Side-chain changes in a minibinder against a Rhizobium oxidoreductase protein

The target is an oxidoreductase molybdopterin-binding domain-containing protein from Rhizobium, possibly just one domain of it: MSANKLQIGVSAALFLIASSASAGQIILDGEVKPPVKISSEQFESFPHIELVVKGQDGTLFKYSGVELSKILTFAKIPIKGDLKGKDIDKYLVALGADGFGAVFSLPEFDAGKFIVADKLNGKPLAVTDGPLQIISPDETRRSRWVKNLVRLTIQRARP

The starting design is a 63-residue minibinder: MSAYEFAREELKNQPEQLKEFERLFRKMKRNFGFLLSDDTLAFALMVKFGISEEQYEEWKERQ

Predicted starting complex, target first:
Amino acid sequence: MSANKLQIGVSAALFLIASSASAGQIILDGEVKPPVKISSEQFESFPHIELVVKGQDGTLFKYSGVELSKILTFAKIPIKGDLKGKDIDKYLVALGADGFGAVFSLPEFDAGKFIVADKLNGKPLAVTDGPLQIISPDETRRSRWVKNLVRLTIQRARP
Amino acid sequence: MSAYEFAREELKNQPEQLKEFERLFRKMKRNFGFLLSDDTLAFALMVKFGISEEQYEEWKERQ
């Protein structure tokens, strides 16, 4: 048997269409039925807060965004005083489009100060970080600062 | 056809983007494959490559 098929592919047209989701979208799914989509317009409509984070050299970084707890409440995910019974074993997996992710339990939103930021020092986030990024300012390390956040999947710990 | 395979087909004529999509999928699957479905992982990544979940769902509905 002879494999004499050499496929010569010629692509003369390069269409670089940047995603139009400049503010980004977030989809919440998993133990969220039906899934909830937060469009760019919806994200902009939520109250925004500012958090100041000090860098290693003392430089102040001012992030602006929406509290993650507000997004969870909008999607009807029980947190704080609404977190009861069998829901205590739920957690979320935050997924970034750079292939990274992090885990948050629902109880840590009782005191946790997490935001989904869309601006740093009054400007959109850097391309490598944005358009949306989780900021967790009270943690010693930035291990859960998920870049290019696109999805929050609610899961239940297995028995 | 899975969302992963759909995305690969959409990117087949963009070899650098296809390589990057596959690399990111393997990275995410290593860390979360035991917890999340392949479709969930693919959907999270497809946004970066200009492929919407709606494109996949519409294609499925026409099958």

The site is mostly beta strand. The target offers a hydrophobic patch at Val93 and Leu95, a glycine-rich stretch from Gly96 to Gly101 that turns at Ala97 and Asp98, and a strand carrying Arg151, Thr153 and Gln155. The binder meets it with helices 2 and 3, the loop between them, and part of helix 4. All structures and changes in binding described here are computed, and none is measured.

The first design makes the change E54Q in helix 4, where the binder's Glu54 has no lasting contact with the target. Predicted affinity falls sharply from the starting level, and the binder can no longer be placed reliably. Glutamine keeps the size but drops the charge, so an attraction to the target's nearby Lys37 may matter, although the starting contacts do not show it.

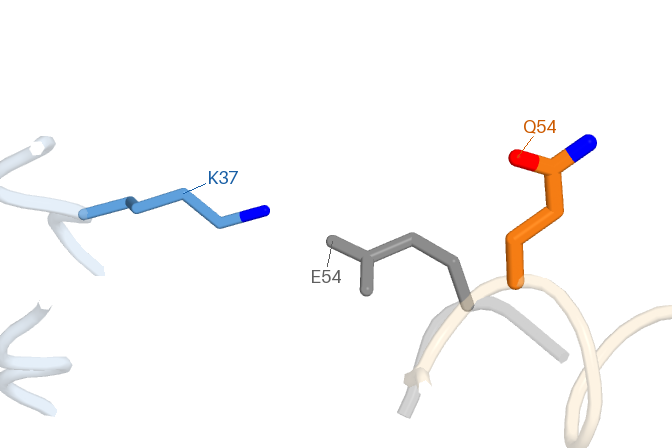
E54Q on the earlier pose near target Lys37, with the old side chain gray, the new one orange and target residues blue. The close-ups each come from a single predicted structure, whose polar contacts are dashed; some don't hold up in repeat predictions, and the text doesn't count them.

Working again from the start, the next design pairs K27R with V47T. The binder's Lys27, in helix 2, hydrogen bonds to the backbone of target Asp98 and rests against Gly99, while its Val47, in helix 3, has no regular partner. The result is a steep fall in predicted affinity, with no well-defined binding mode. Arginine's broader tip may fit the turn poorly, or threonine may make helix 3 too polar, but the two effects cannot be separated.

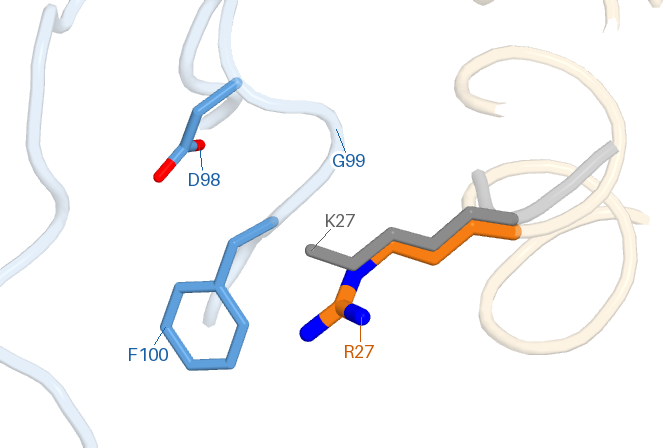
K27R beside target Asp98, Gly99 and Phe100.

E10Q in helix 1 and Q17A in helix 2 alter binder residues that do not consistently touch the target. Predicted affinity rises, and both changes are carried forward in the best design so far. Neither new residue engages the target, so contacts do not explain the gain. Alanine's preference for helices and the removal of a negative charge are both possible causes.

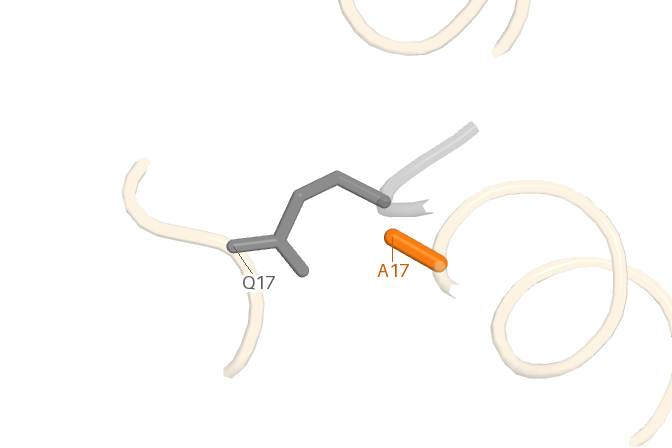
Q17A, with no target residue close enough to show.

Next, L45Y and V47N go into helix 3, where Leu45 lies against target Ala97 and Val47 is still unengaged. Predicted affinity falls far below that of the best design so far, and the binder's placement becomes uncertain. Tyrosine may be too large beside the target's turn, and asparagine is a poor helix former, so either could be responsible.

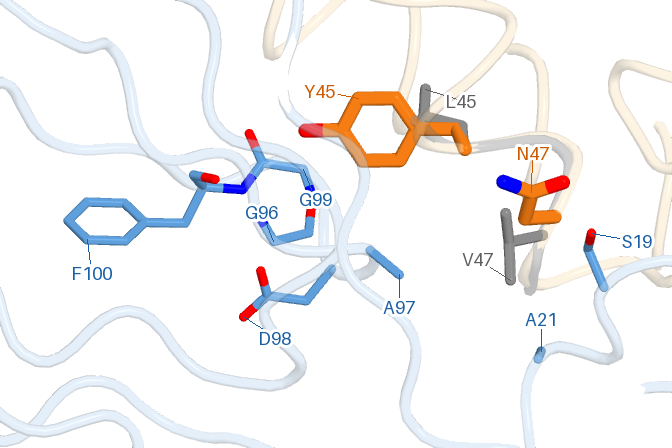
L45Y and V47N on the earlier pose, near the target stretch from Gly96 to Phe100.

L24V and K27M change the part of helix 2 facing that turn, where Leu24 touches target Asp98 and Lys27 reaches its backbone and Gly99. This brings a large fall in predicted affinity, and no dependable pose emerges. Methionine has roughly lysine's length but lacks its charge and hydrogen bond donor. Valine's shorter reach could also contribute.

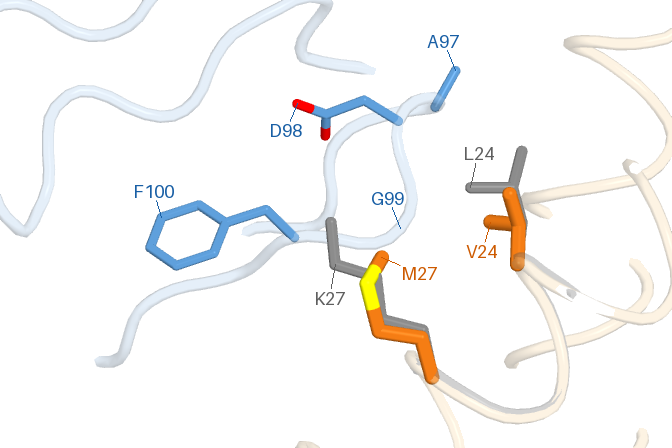
L24V and K27M on the earlier pose, facing target Ala97 through Phe100.

K27L then changes the same lysine alone, replacing the side chain that meets target Asp98 and Gly99. Predicted affinity falls heavily, again without a reliable pose. Losing lysine for leucine is therefore enough to do the damage. Taken with the paired arginine and methionine designs, this suggests a preference for lysine's slim, flexible chain and compact charged tip.

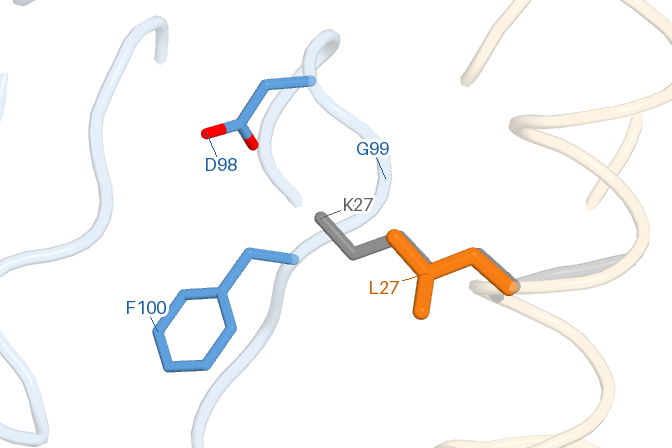
K27L on the earlier pose, next to target Asp98, Gly99 and Phe100.

In helix 4, E53V replaces a glutamate that forms a salt bridge with target Arg151. A sharp fall in predicted affinity follows. Valine only grazes the arginine, and the binder shifts. A short, neutral side chain cannot replace the charge pair, which probably helps hold helix 4 in position.

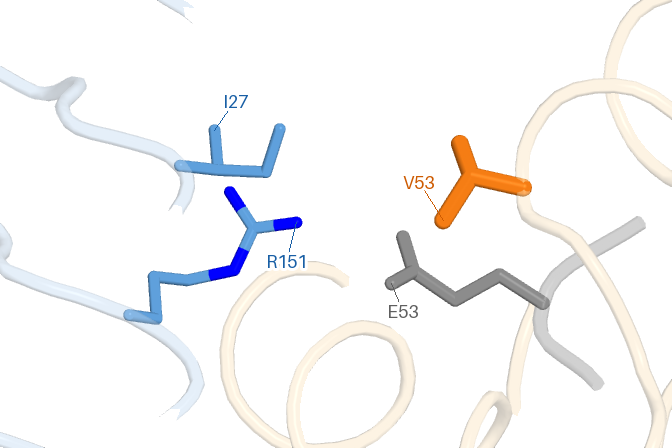
E53V near target Ile27 and Arg151.

A44K alters helix 3 where Ala44 sits against target Leu95. Here predicted affinity falls a long way, and the complex has no clear arrangement. The likely reason is that alanine lets the helix come close to a hydrophobic surface, whereas lysine needs room for its chain and water around its charge.

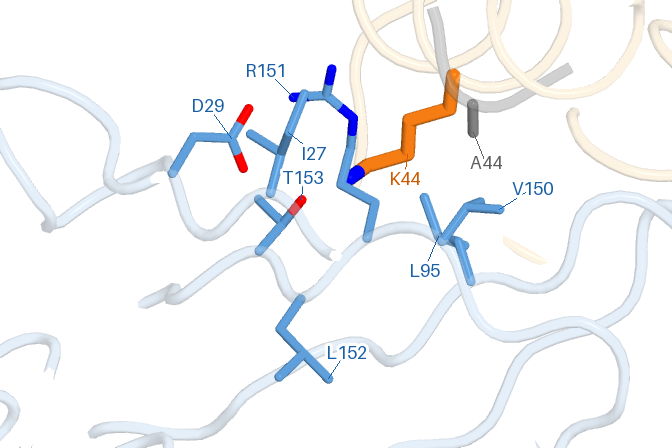
A44K on the earlier pose, among target residues including Leu95, Val150, Arg151 and Thr153.

One position along, L45V shortens the leucine that contacts target Ala97. Predicted affinity rises, making this the best design so far. Val45 hardly reaches Ala97, but the binder's Val47 now settles against target Val150. Less bulk at position 45 may let helix 3 seat itself better, an example of how a change can act through a neighbor.

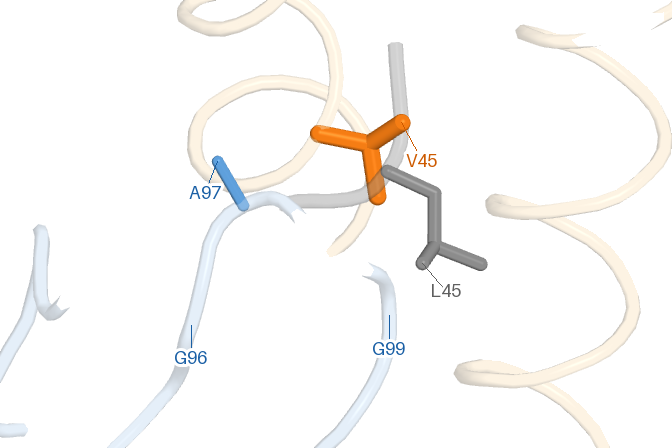
L45V beside target Gly96, Ala97 and Gly99.

With Val45 kept, the next design combines L24P and E54D. The binder's Leu24 touches target Asp98, and its Glu54 by now forms a salt bridge with target Lys37. Predicted affinity is about the same, so neither change is kept. Pro24 and Asp54 retain those partners, and the binder's Leu35 gains packing against target Gln155. However, Lys27 loses its hydrogen bond to target Asp98, and Phe32 leaves target Leu95. The tolerance of aspartate, unlike glutamine, fits a need for negative charge at position 54.

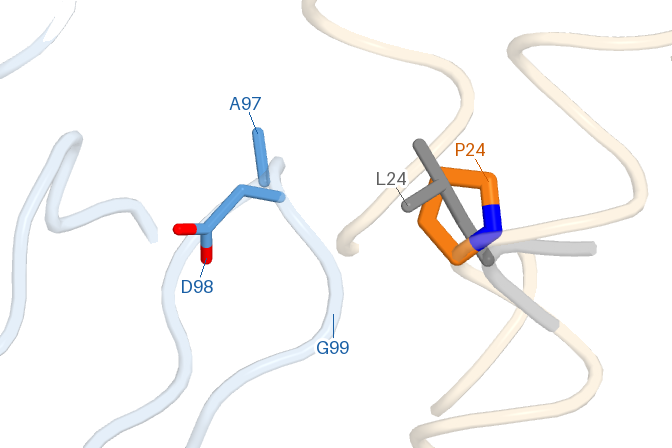
L24P next to target Ala97, Asp98 and Gly99.

M28F puts an aromatic ring in helix 2, where Met28 lies across target Leu95 and Gly99. Predicted affinity falls. Phe28 keeps both partners and adds target Phe100, but the binder loses the hydrogen bond from Lys27 to target Asp98 and the contact from Phe32 to target Leu95. The rigid ring may be crowding its neighbors away from the surface.

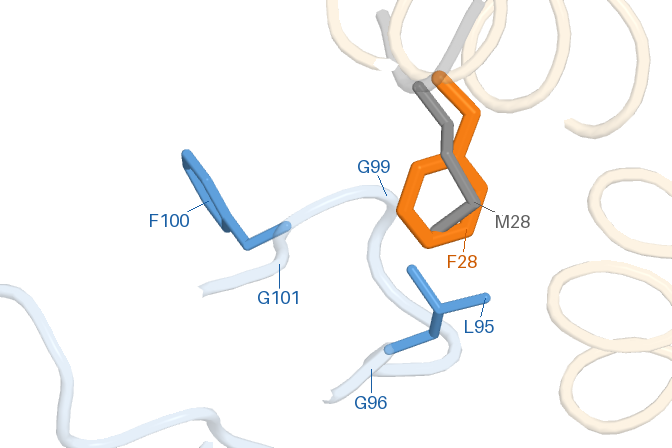
M28F against target Leu95, Gly99 and Phe100.

M28L replaces the same methionine over target Leu95 and Gly99 with a branched side chain. Predicted affinity rises, and Leu28 joins the best design so far. The binder shifts, with Leu28 giving up Leu95 to lie on target Gly99 and Phe100. Its Leu24 also reaches target Gly99 and its Leu35 packs against target Gln155, although the Lys27 hydrogen bond is lost. Glycine leaves the target backbone exposed, and a compact hydrophobic residue may fit it closely enough to outweigh that loss.

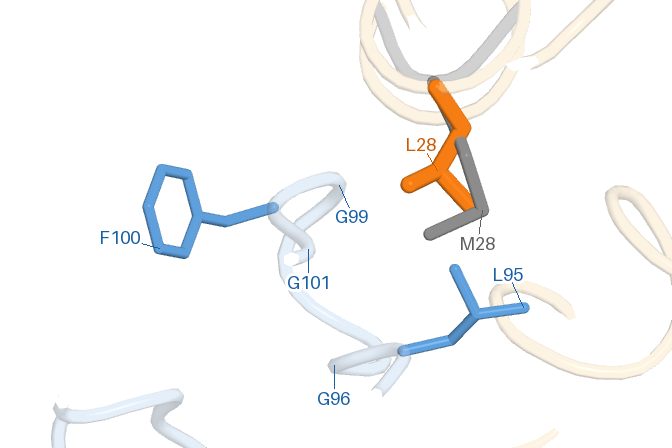
M28L by target Leu95, Gly99 and Phe100.

E5D shortens an acidic residue in helix 1 that makes no persistent target contact. Predicted affinity holds level, and the change is not carried forward. Asp5 also stays clear of the target and has the same charge, which probably explains why so little happens.

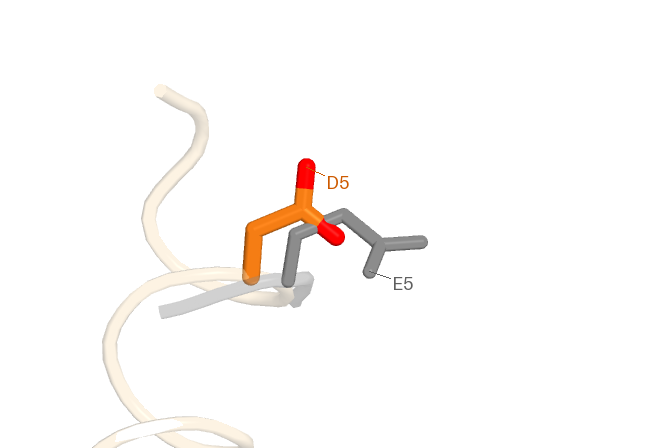
E5D, with no target residue near enough to appear.

Q14N and L35F both fall in binder loops. Gln14 is off the interface, while Leu35 leans on target Tyr91 and Gln155. There is no appreciable change in predicted affinity, and the best design so far stands. Asn14 remains unengaged, Phe35 keeps Tyr91 and trades Gln155 for target Val93, and the binder's Lys48 loses target Ala97. This part of the site seems able to accept a larger hydrophobic group without rewarding it.

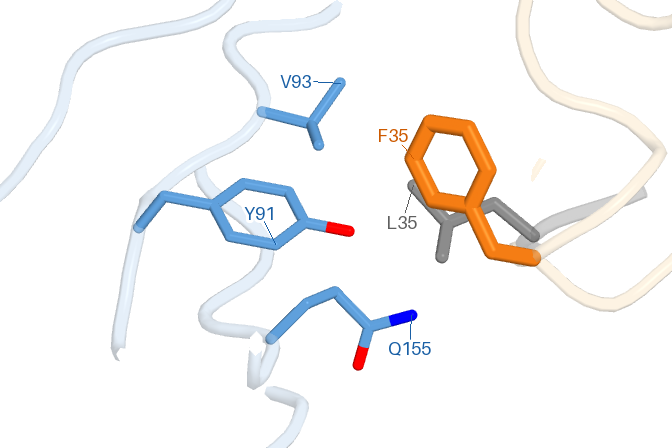
L35F among target Tyr91, Val93 and Gln155.

L35R changes that same leucine at target Tyr91 and Gln155, while E53Y replaces the salt bridge partner of target Arg151. Together they make predicted affinity fall steeply. Arg35 hydrogen bonds to target Tyr91 and the backbone of Arg156, but Tyr53 only brushes target Ile27 and Arg151, and the binder's Leu36 loses target Thr153. Given E53V, the missing salt bridge is the leading suspect, though Arg35 may share the blame.

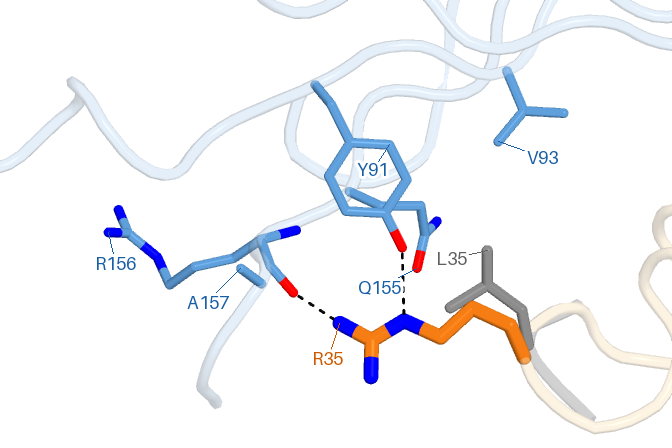
L35R near target Tyr91, Gln155 and Arg156.

Another design joins L36K with V47M. The binder's loop residue Leu36 nestles among target Val93, Leu95, Thr153 and Gln155, and its Val47 touches target Val150. Predicted affinity falls by a wide margin, leaving no trustworthy pose. Burying a charge on the hydrophobic patch would plausibly be costly, and the longer methionine may also disturb helix 3.

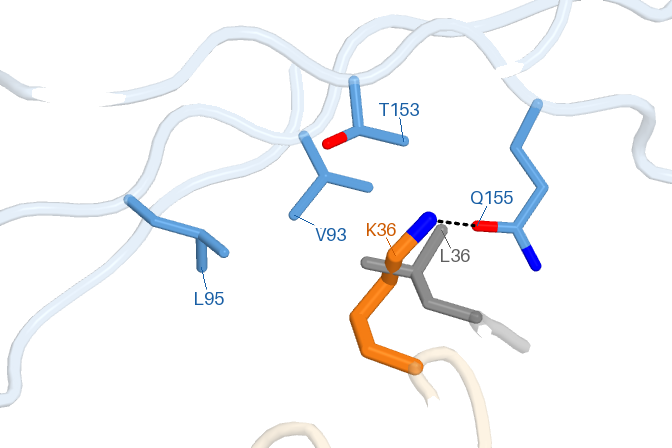
L36K amid target Val93, Leu95, Thr153 and Gln155.

V45W and K48Y place aromatic rings in helix 3, where Val45 skims target Ala97 and Lys48 rests on it. The fall in predicted affinity is large, and the binder finds no convincing position. As in the design containing Tyr45, crowding at the target's turn is a reasonable explanation, but neither design tests a ring alone.

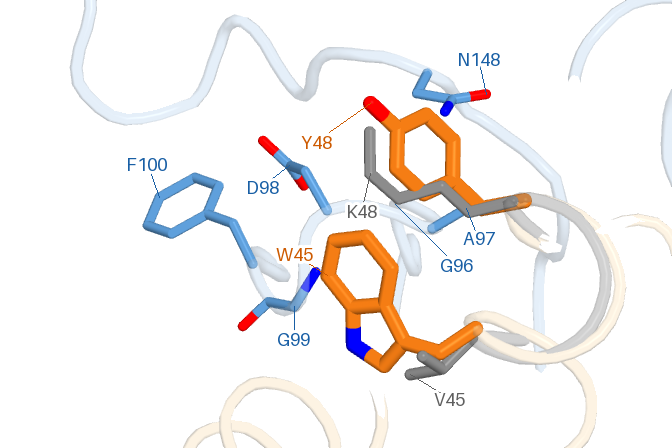
V45W and K48Y on the earlier pose, near target Gly96 through Phe100 and Asn148.

L28Q puts a polar amide where the binder's Leu28 covers target Gly99 and Phe100. With this change, predicted affinity falls. In a shifted pose, Gln28 touches target Leu95 and Gly99 and hydrogen bonds to the Gly96 backbone, while the binder's Lys27 regains its bond to target Asp98. Yet the binder's Leu24, Leu35 and Val47 lose their packing against target Gly99, Gln155 and Val150, respectively. The hydrogen bonds apparently do not repay the lost packing and the cost of taking an amide out of water.

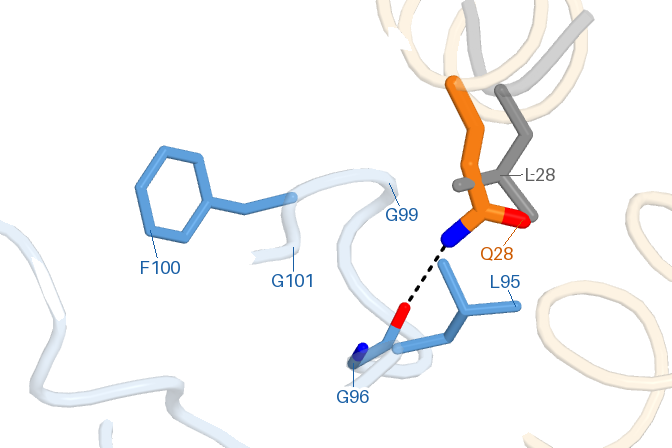
L28Q beside target Leu95, Gly96 and Gly99.

L28V trims the same leucine at target Gly99 and Phe100 while keeping it hydrophobic. Predicted affinity is essentially unchanged, so leucine stays. The pose shifts and Val28 touches only Gly99, while the binder's Lys27 recovers its bond to target Asp98 and takes over the contact with Phe100. That may offset the packing lost by Leu24 at target Gly99 and by Leu35 at target Gln155.

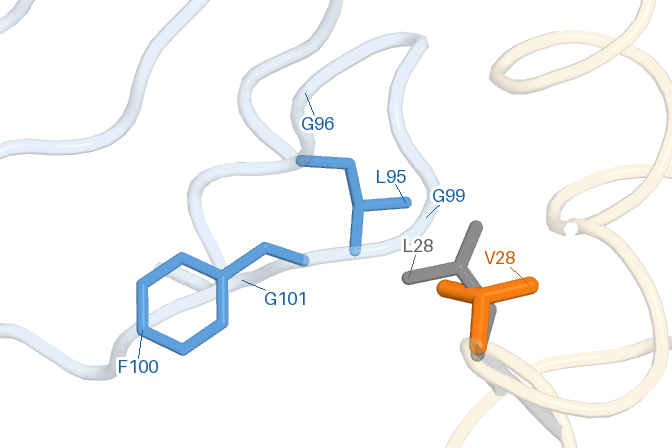
L28V near target Leu95, Gly99 and Phe100.

The best design overall carries E10Q, Q17A, M28L and L45V. Its predicted affinity is far above the starting level, and its interface is modelled with confidence.

Its sequence is: MSAYEFAREQLKNQPEALKEFERLFRKLKRNFGFLLSDDTLAFAVMVKFGISEEQYEEWKERQ

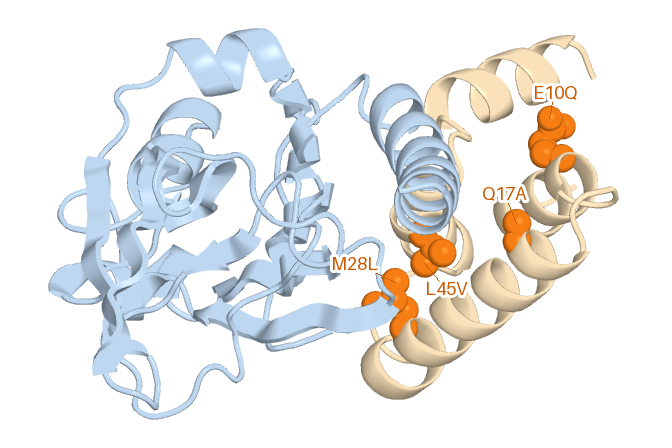
The final complex, with the target pale blue, the binder pale orange and side chains that differ from the start as orange spheres.

For this target, the predictions favor a close-fitting hydrophobic face supported by specific charges. The binder's Phe32, Leu36 and Ala44 cover the target's Val93 and Leu95 patch, while Phe43, Val47 and Lys48 meet target Arg151, Val150 and Ala97, respectively. Along the target's turn, where binder Leu24 also sits, they favor a compact aliphatic residue at binder position 28, either leucine or valine, and a small one such as valine at 45. Position 35 appears to accept leucine or phenylalanine against target Tyr91.

They also favor keeping the binder's Glu53 opposite target Arg151, an acidic residue at 54 opposite target Lys37, and lysine at 27, even though its hydrogen bond is absent from the best design. The changes to avoid are removing those charges, putting lysine at 44, and placing an aromatic ring or a polar amide at 28. Lysine at 36, polar residues at 47 and large rings at 45 or 48 also look unfavorable, though that evidence comes only from paired changes.